# Side-chain swaps in a minibinder against a nucleotidyltransferase domain-containing protein

The target, a nucleotidyltransferase domain-containing protein from Actinomycetes (possibly one domain of it): MQASGFAEWPDYRIDVRRIRNLVRVSHDDRHLAETTASLLVAEQDHGIVFYIPVADVRFDLLTLDEQLTSRCPFKGRARYWRPHDSAEPIAWEYTDPYPEVALIRDHIGFYQDRVRLEVGVATPAVSGVRQRAEAGSTPRAAE

The starting binder, 63 residues long: RTMQERFKELFDAIVEALDRNDFAAAKRATEEMKALMQEARRAAGLEPYKGKNLDFKFSGERQ

Folding the sequences together gives this model.
Amino acid sequence: MQASGFAEWPDYRIDVRRIRNLVRVSHDDRHLAETTASLLVAEQDHGIVFYIPVADVRFDLLTLDEQLTSRCPFKGRARYWRPHDSAEPIAWEYTDPYPEVALIRDHIGFYQDRVRLEVGVATPAVSGVRQRAEAGSTPRAAE
Amino acid sequence: RTMQERFKELFDAIVEALDRNDFAAAKRATEEMKALMQEARRAAGLEPYKGKNLDFKFSGERQ
Repeated sequence: MQASGFAEWPDYRIDVRRIRNLVRVSHDDRHLAETTASLLVAEQDHGIVFYIPVADVRFDLLTLDEQLTSRCPFKGRARYWRPHDSAEPIAWEYTDPYPEVALIRDHIGFYQDRVRLEVGVATPAVSGVRQRAEAGSTPRAAE
Repeated sequence: RTMQERFKELFDAIVEALDRNDFAAAKRATEEMKALMQEARRAAGLEPYKGKNLDFKFSGERQ
């Protein structure tokens, strides 16, 4: 069993919660990500980070920085993503997180001071969006 | 009471506010968490928290 920082610091707090809010990420006016399944993560000495499912990220707009990795004693080894035309990373990924925070696997964190991240209404069906009125599209299609 | 309990209470408040689309409440709880981080860092003799991971916008915010 691989030791983590939690073995030495069991009271270190990382709170993780799946949220239903629409989260959009853009950089230089290009959409990088959109999801209603982000993880809200609060680490006790850090701010609040929205982790985006990898399936909802436009990796065609990003380059993996092959030379940059790091290790967090609580979240594991990270790799970094940058815009194609910049050496500055704007995102990270924990590809093998420790069991205590396993939920962040297959999610991307963005540097929220380097991208525009917007948090909107919770799920379209629950949030009062007009979807049900326009869902009559199925009955209208039968016309 | 403890710093950790206060952080957890604020995290839960943010999640709850977001779940009900109460962005004003979510914003207030986020600012309170930022203030608590500064308090905790000062007490530990650390540099102020720079707000690196608190830069996000709620729906409809502009300036």

The site consists of target strands and their adjoining loops. The binder's first helix lies along target D15 to N21, its second helix reaches target H46 to I48, and its tail crosses target I48 and F50 before pairing backbones with target L117 and V119.

All structures and binding changes here are computed, and none has been checked by measurement. Each round makes one or more swaps in the template, meaning the best design so far.

## Round 1: L54F

Binder L54, in the tail, rests on target G47 and I48. Following L54F, predicted affinity increases over the starting design. F54 touches the same residues, so the ring may simply cover them better, glycine having no side chain to obstruct it. L54F enters the template.

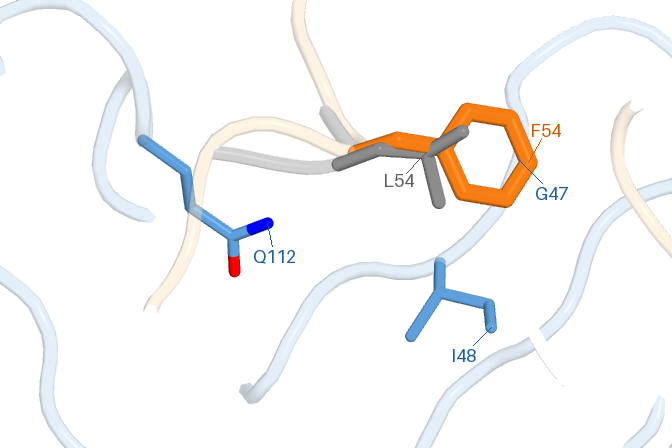
L54F beside target G47, I48 and Q112, with the old side chain gray, the new one orange and target residues blue. Only one of the repeated predictions is pictured each time, with dashes for its possible hydrogen bonds; the text counts only contacts that most of the models share.

## Round 2: Q4Y and M33F

Binder Q4, in the first helix, touches target R13, while M33, in the second, meets target A42 and I48. With Q4Y and M33F, the complex is expected to form about as readily as before. Y4 adds target D11 and a hydrogen bond to R13, and F33 adds target G47. Extra contacts need not improve a design, and the template stays.

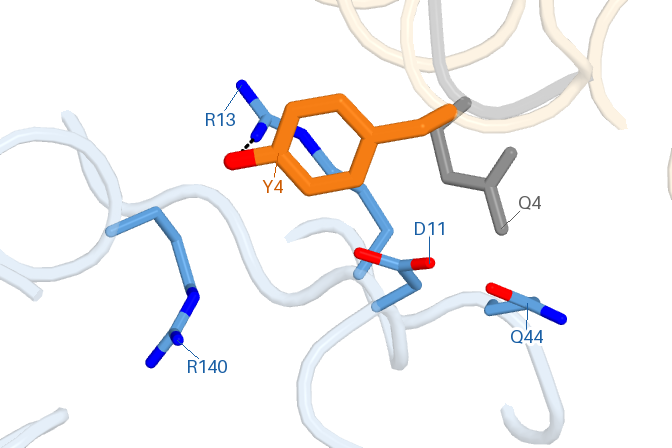
Q4Y near target D11, R13 and Q44.

## Round 3: F56N

Binder F56, in the tail, sits among target I48, F50, Q112 and L117. Per the model, F56N probably lowers affinity. N56 hydrogen-bonds to Q112 but leaves the three hydrophobic residues, and that polar bond seems a poor trade for their burial. The template keeps F56.

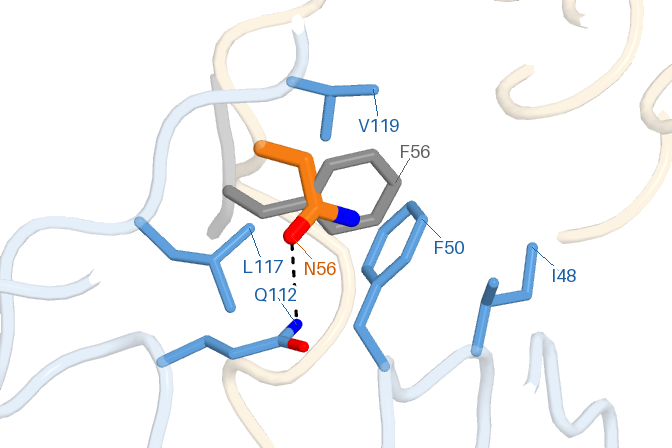
F56N among target I48, F50, Q112 and L117.

## Round 4: K57E

Binder K57 pairs its backbone with target L117 and V119. After K57E, predicted affinity is maintained. E57 keeps the pairing and forms a salt bridge with target R116, but also approaches the negative target E118. The charge effects may cancel, or the backbone may be what matters. K57 stays.

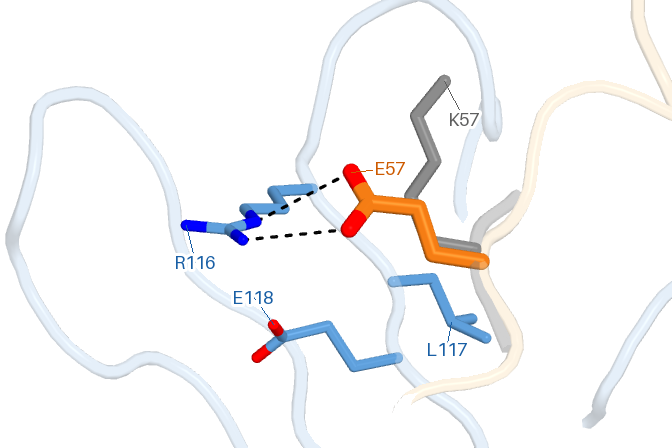
K57E alongside target R116, L117 and E118.

## Round 5: F56W

Tryptophan now replaces binder F56 against target I48, F50, Q112 and L117. The modelled complex forms about as readily as the template's. W56 holds F50 and L117 and trades the other contacts for target V119. Either aromatic ring apparently covers enough hydrophobic surface, and F56 remains.

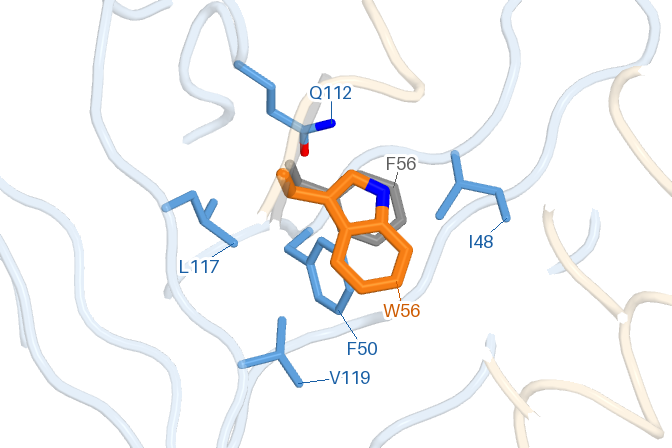
F56W among target I48, F50, L117 and V119.

## Round 6: M37V and D55I

Binder M37, in the second helix, touches target D45 and H46, and tail residue D55 touches target D113. The model suggests that M37V with D55I probably does not alter affinity. V37 lies against target Q44 and D45, and I55 adds target Q112. The contacts seem to shift without net benefit, and the pair is not adopted.

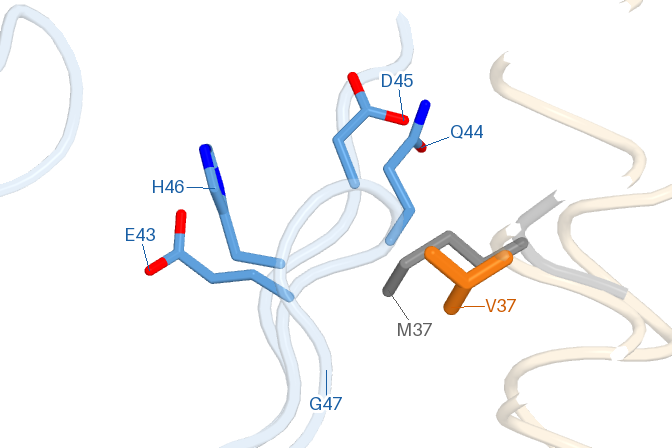
M37V beside target Q44, D45 and H46.

## Round 7: K57R

Arginine replaces binder K57, whose contacts with target L117 and V119 run through the backbone. Predicted affinity holds level with the template. R57 keeps those bonds while coming near the positive target R116. Since either charge is tolerated, the backbone probably does the work here. The template is unchanged.

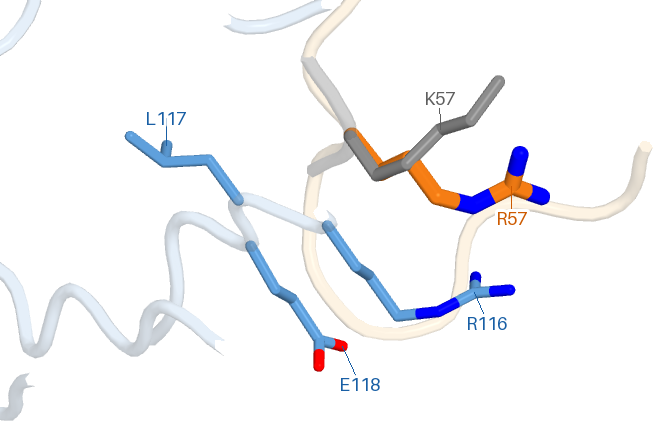
K57R alongside target R116, L117 and E118.

## Round 8: Y49S

Binder Y49, in the loop after the second helix, leans on target H46. If the binder undergoes Y49S, its complex is predicted to form about as readily. S49 has no lasting target contact, while binder R41 gains a hydrogen bond to the backbone of target D45. The ring may contribute little, or that bond may compensate. Y49 stays.

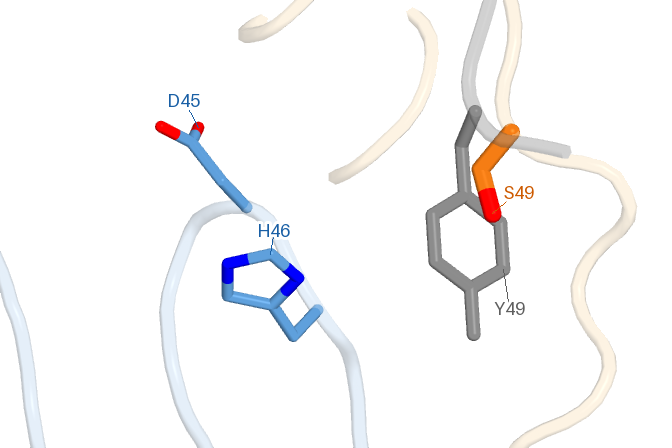
Y49S near target D45 and H46.

## Round 9: F11V

Binder F11, in the first helix, spreads over target D15, V16, R17, L40 and A42. Per the model, F11V probably boosts affinity. V11 touches only D15 and A42, so added packing at this position cannot explain the result. Perhaps the ring crowds this partly charged surface. Binder K8 also no longer sits close to target R17, which may ease repulsion. F11V joins the template.

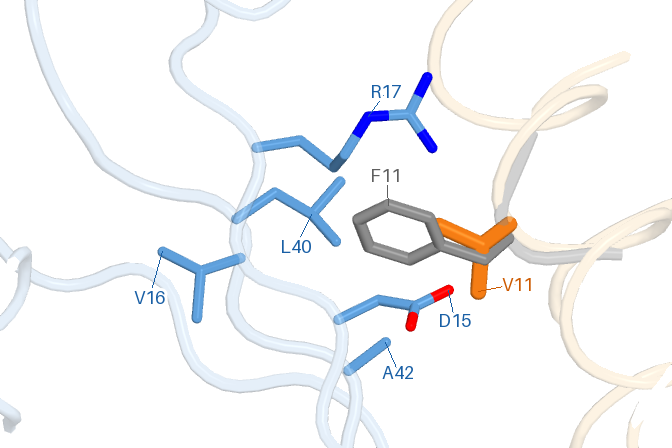
F11V against target D15, R17, L40 and A42.

## Round 10: F7W and V15W

In the binder's first helix, F7 contacts target R13, A42, E43 and Q44, and V15 contacts target R17. Following F7W and V15W, computed affinity is about the same. Both tryptophans keep the old contacts and add hydrogen bonds, W7 to target D15 and W15 to the backbone of target R18. These may merely replace bonds to water. Neither swap is kept.

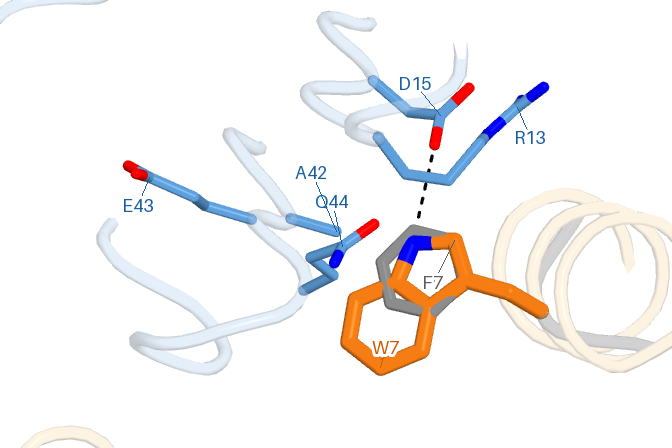
F7W among target R13, D15, A42, E43 and Q44.

## Round 11: F54W

Binder F54 covers target G47 and I48. With F54W, the complex is expected to form less readily. W54 touches the same pair, though binder M37 loses contact with G47. The larger ring may fit awkwardly and disturb its neighbours. F54 remains.

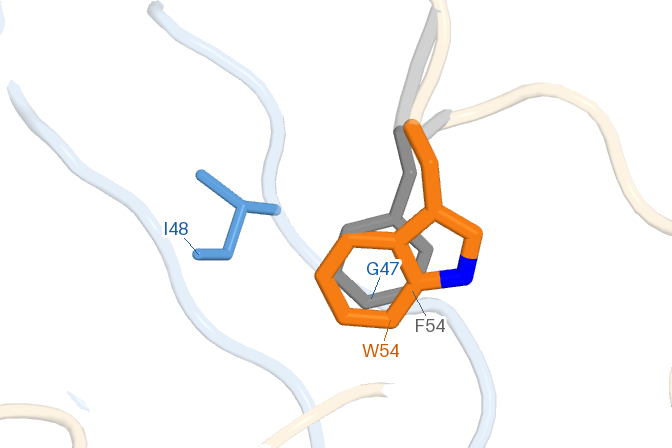
F54W over target G47 and I48.

## Round 12: M37V and A40F

Binder M37 now touches target D45, H46 and G47, while A40, a helical turn later, makes no stable target contact. According to the model, M37V with A40F probably raises affinity. V37 meets target Q44 and D45, F40 lies on Q44, and binder R41 settles against D45 and bonds to its backbone.

The smaller and larger side chains may together seat the helix better on this target loop. M37V brings no gain alongside D55I in round 6, which hints at a role for F40, but this round cannot divide the credit. Both swaps enter the template.

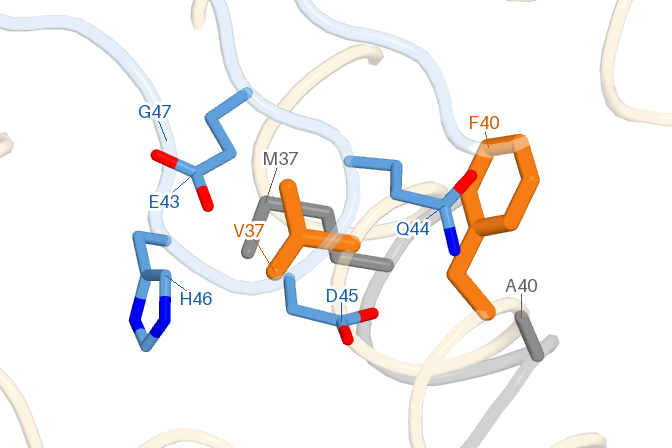
M37V and A40F along target E43 to G47.

## Round 13: I14K and F56H

Binder I14, in the first helix, only grazes target L40 and I48, whereas F56 nestles against target I48, F50, Q112 and L117. After I14K and F56H, predicted affinity falls sharply. The binder shifts position, with K14 against I48 and H56 just brushing target H46, W92 and Y111. Hydrogen bonds to target R20 and H46 are lost elsewhere.

A charge beside hydrophobic I48 and a more polar ring at position 56 could both be costly, and their effects cannot be separated. Both swaps are dropped.

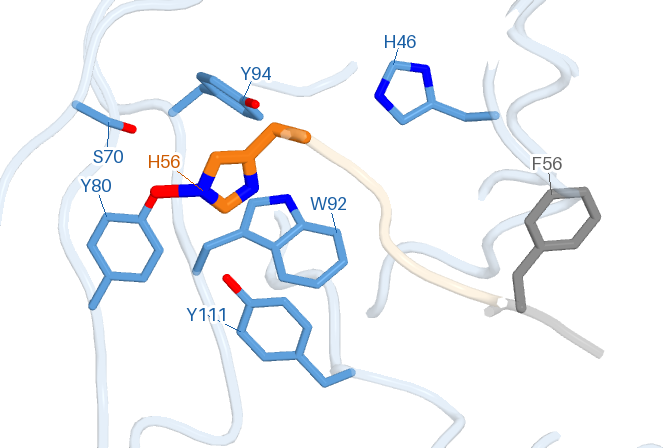
F56H near target H46, W92 and Y111, with the old binder laid onto the new pose.

## Round 14: S59R

Binder S59, in the tail, pairs its backbone with target V119. With S59R, the modelled complex forms about as readily. R59 preserves the pairing and adds contact with target V121. As at position 57, the side chain appears secondary. S59 stays.

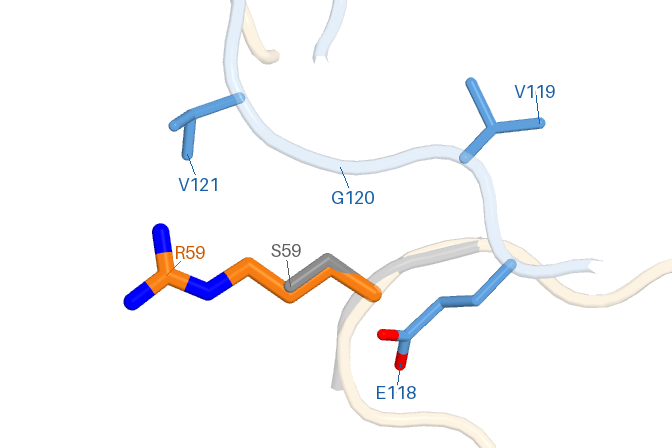
S59R alongside target E118 to V121.

## Round 15: F54L

This swap returns binder F54, on target G47 and I48, to the starting leucine. Per the model, F54L probably lowers affinity. L54 reaches both residues, but binder L18 and F58 lose target V119, and binder F56 loses target Q112. In line with round 1, phenylalanine seems the better fit, perhaps also steadying the tail. The template keeps it.

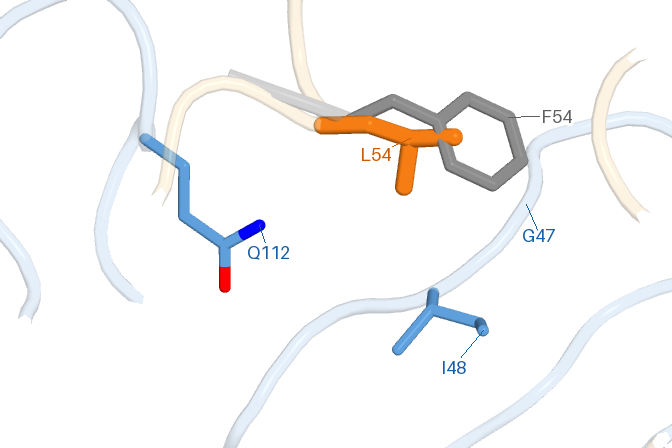
F54L beside target G47, I48 and Q112.

## Round 16: F40V

Binder F40 lies on target Q44. Following F40V, predicted affinity decreases relative to the template. V40 touches target Q44 and D45, and binder R41 gains a salt bridge with D45, but binder V37 loses Q44 and M33 loses target I48. This single swap suggests that the ring supports the second helix's packing better than valine does. F40 stays.

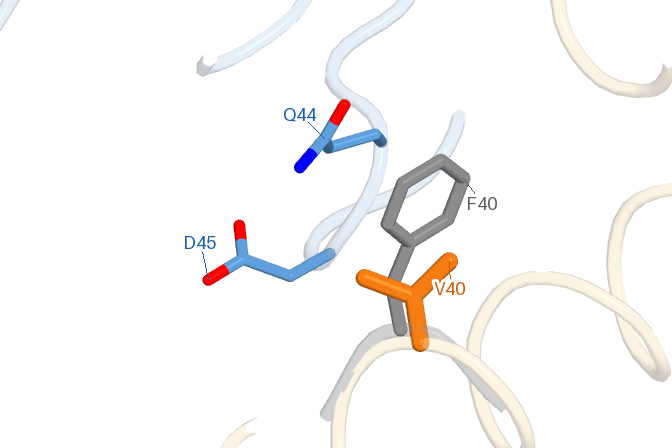
F40V beside target Q44 and D45.

## The final design

The best design of the series carries F11V, M37V, A40F and L54F. It is predicted to bind far better than the start, and its interface is modelled with confidence.

Its sequence: RTMQERFKELVDAIVEALDRNDFAAAKRATEEMKALVQEFRRAAGLEPYKGKNFDFKFSGERQ

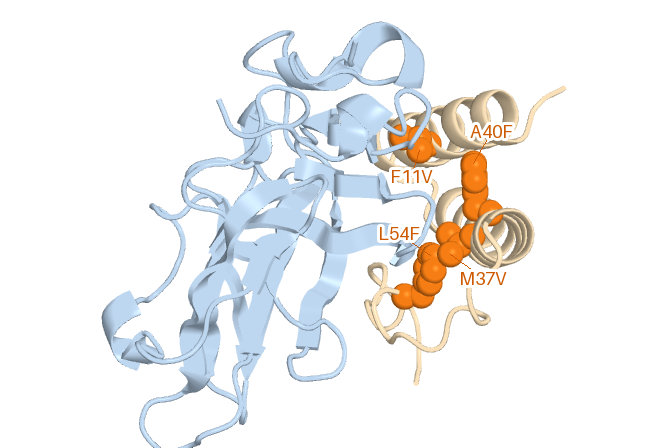
The whole final complex, with the target pale blue, the binder pale orange and side chains that differ from the start as orange spheres.

## What this target wants from a binder

The predictions favor aromatic rings in the binder's tail. Position 54, over target G47 and I48, prefers phenylalanine to both leucine and tryptophan. Position 56, against target F50 and L117, accepts phenylalanine or tryptophan. Positions 57 and 59 bond to the target strand through their backbones and tolerate the side chains tried.

On the binder's helices, the predictions favor valine over phenylalanine at 11, and V37 together with F40 against target Q44 and D45. Salt bridges from binder D12 and D19 to target R17 and R20 appear in both the starting and final models, though no swap tests them.

The predictions argue against asparagine at binder position 56, valine in place of F40, and especially I14K combined with F56H. They also give little reason to add bulk or hydrogen bonds for their own sake, since a side chain's fit appears to matter more than how many residues it touches.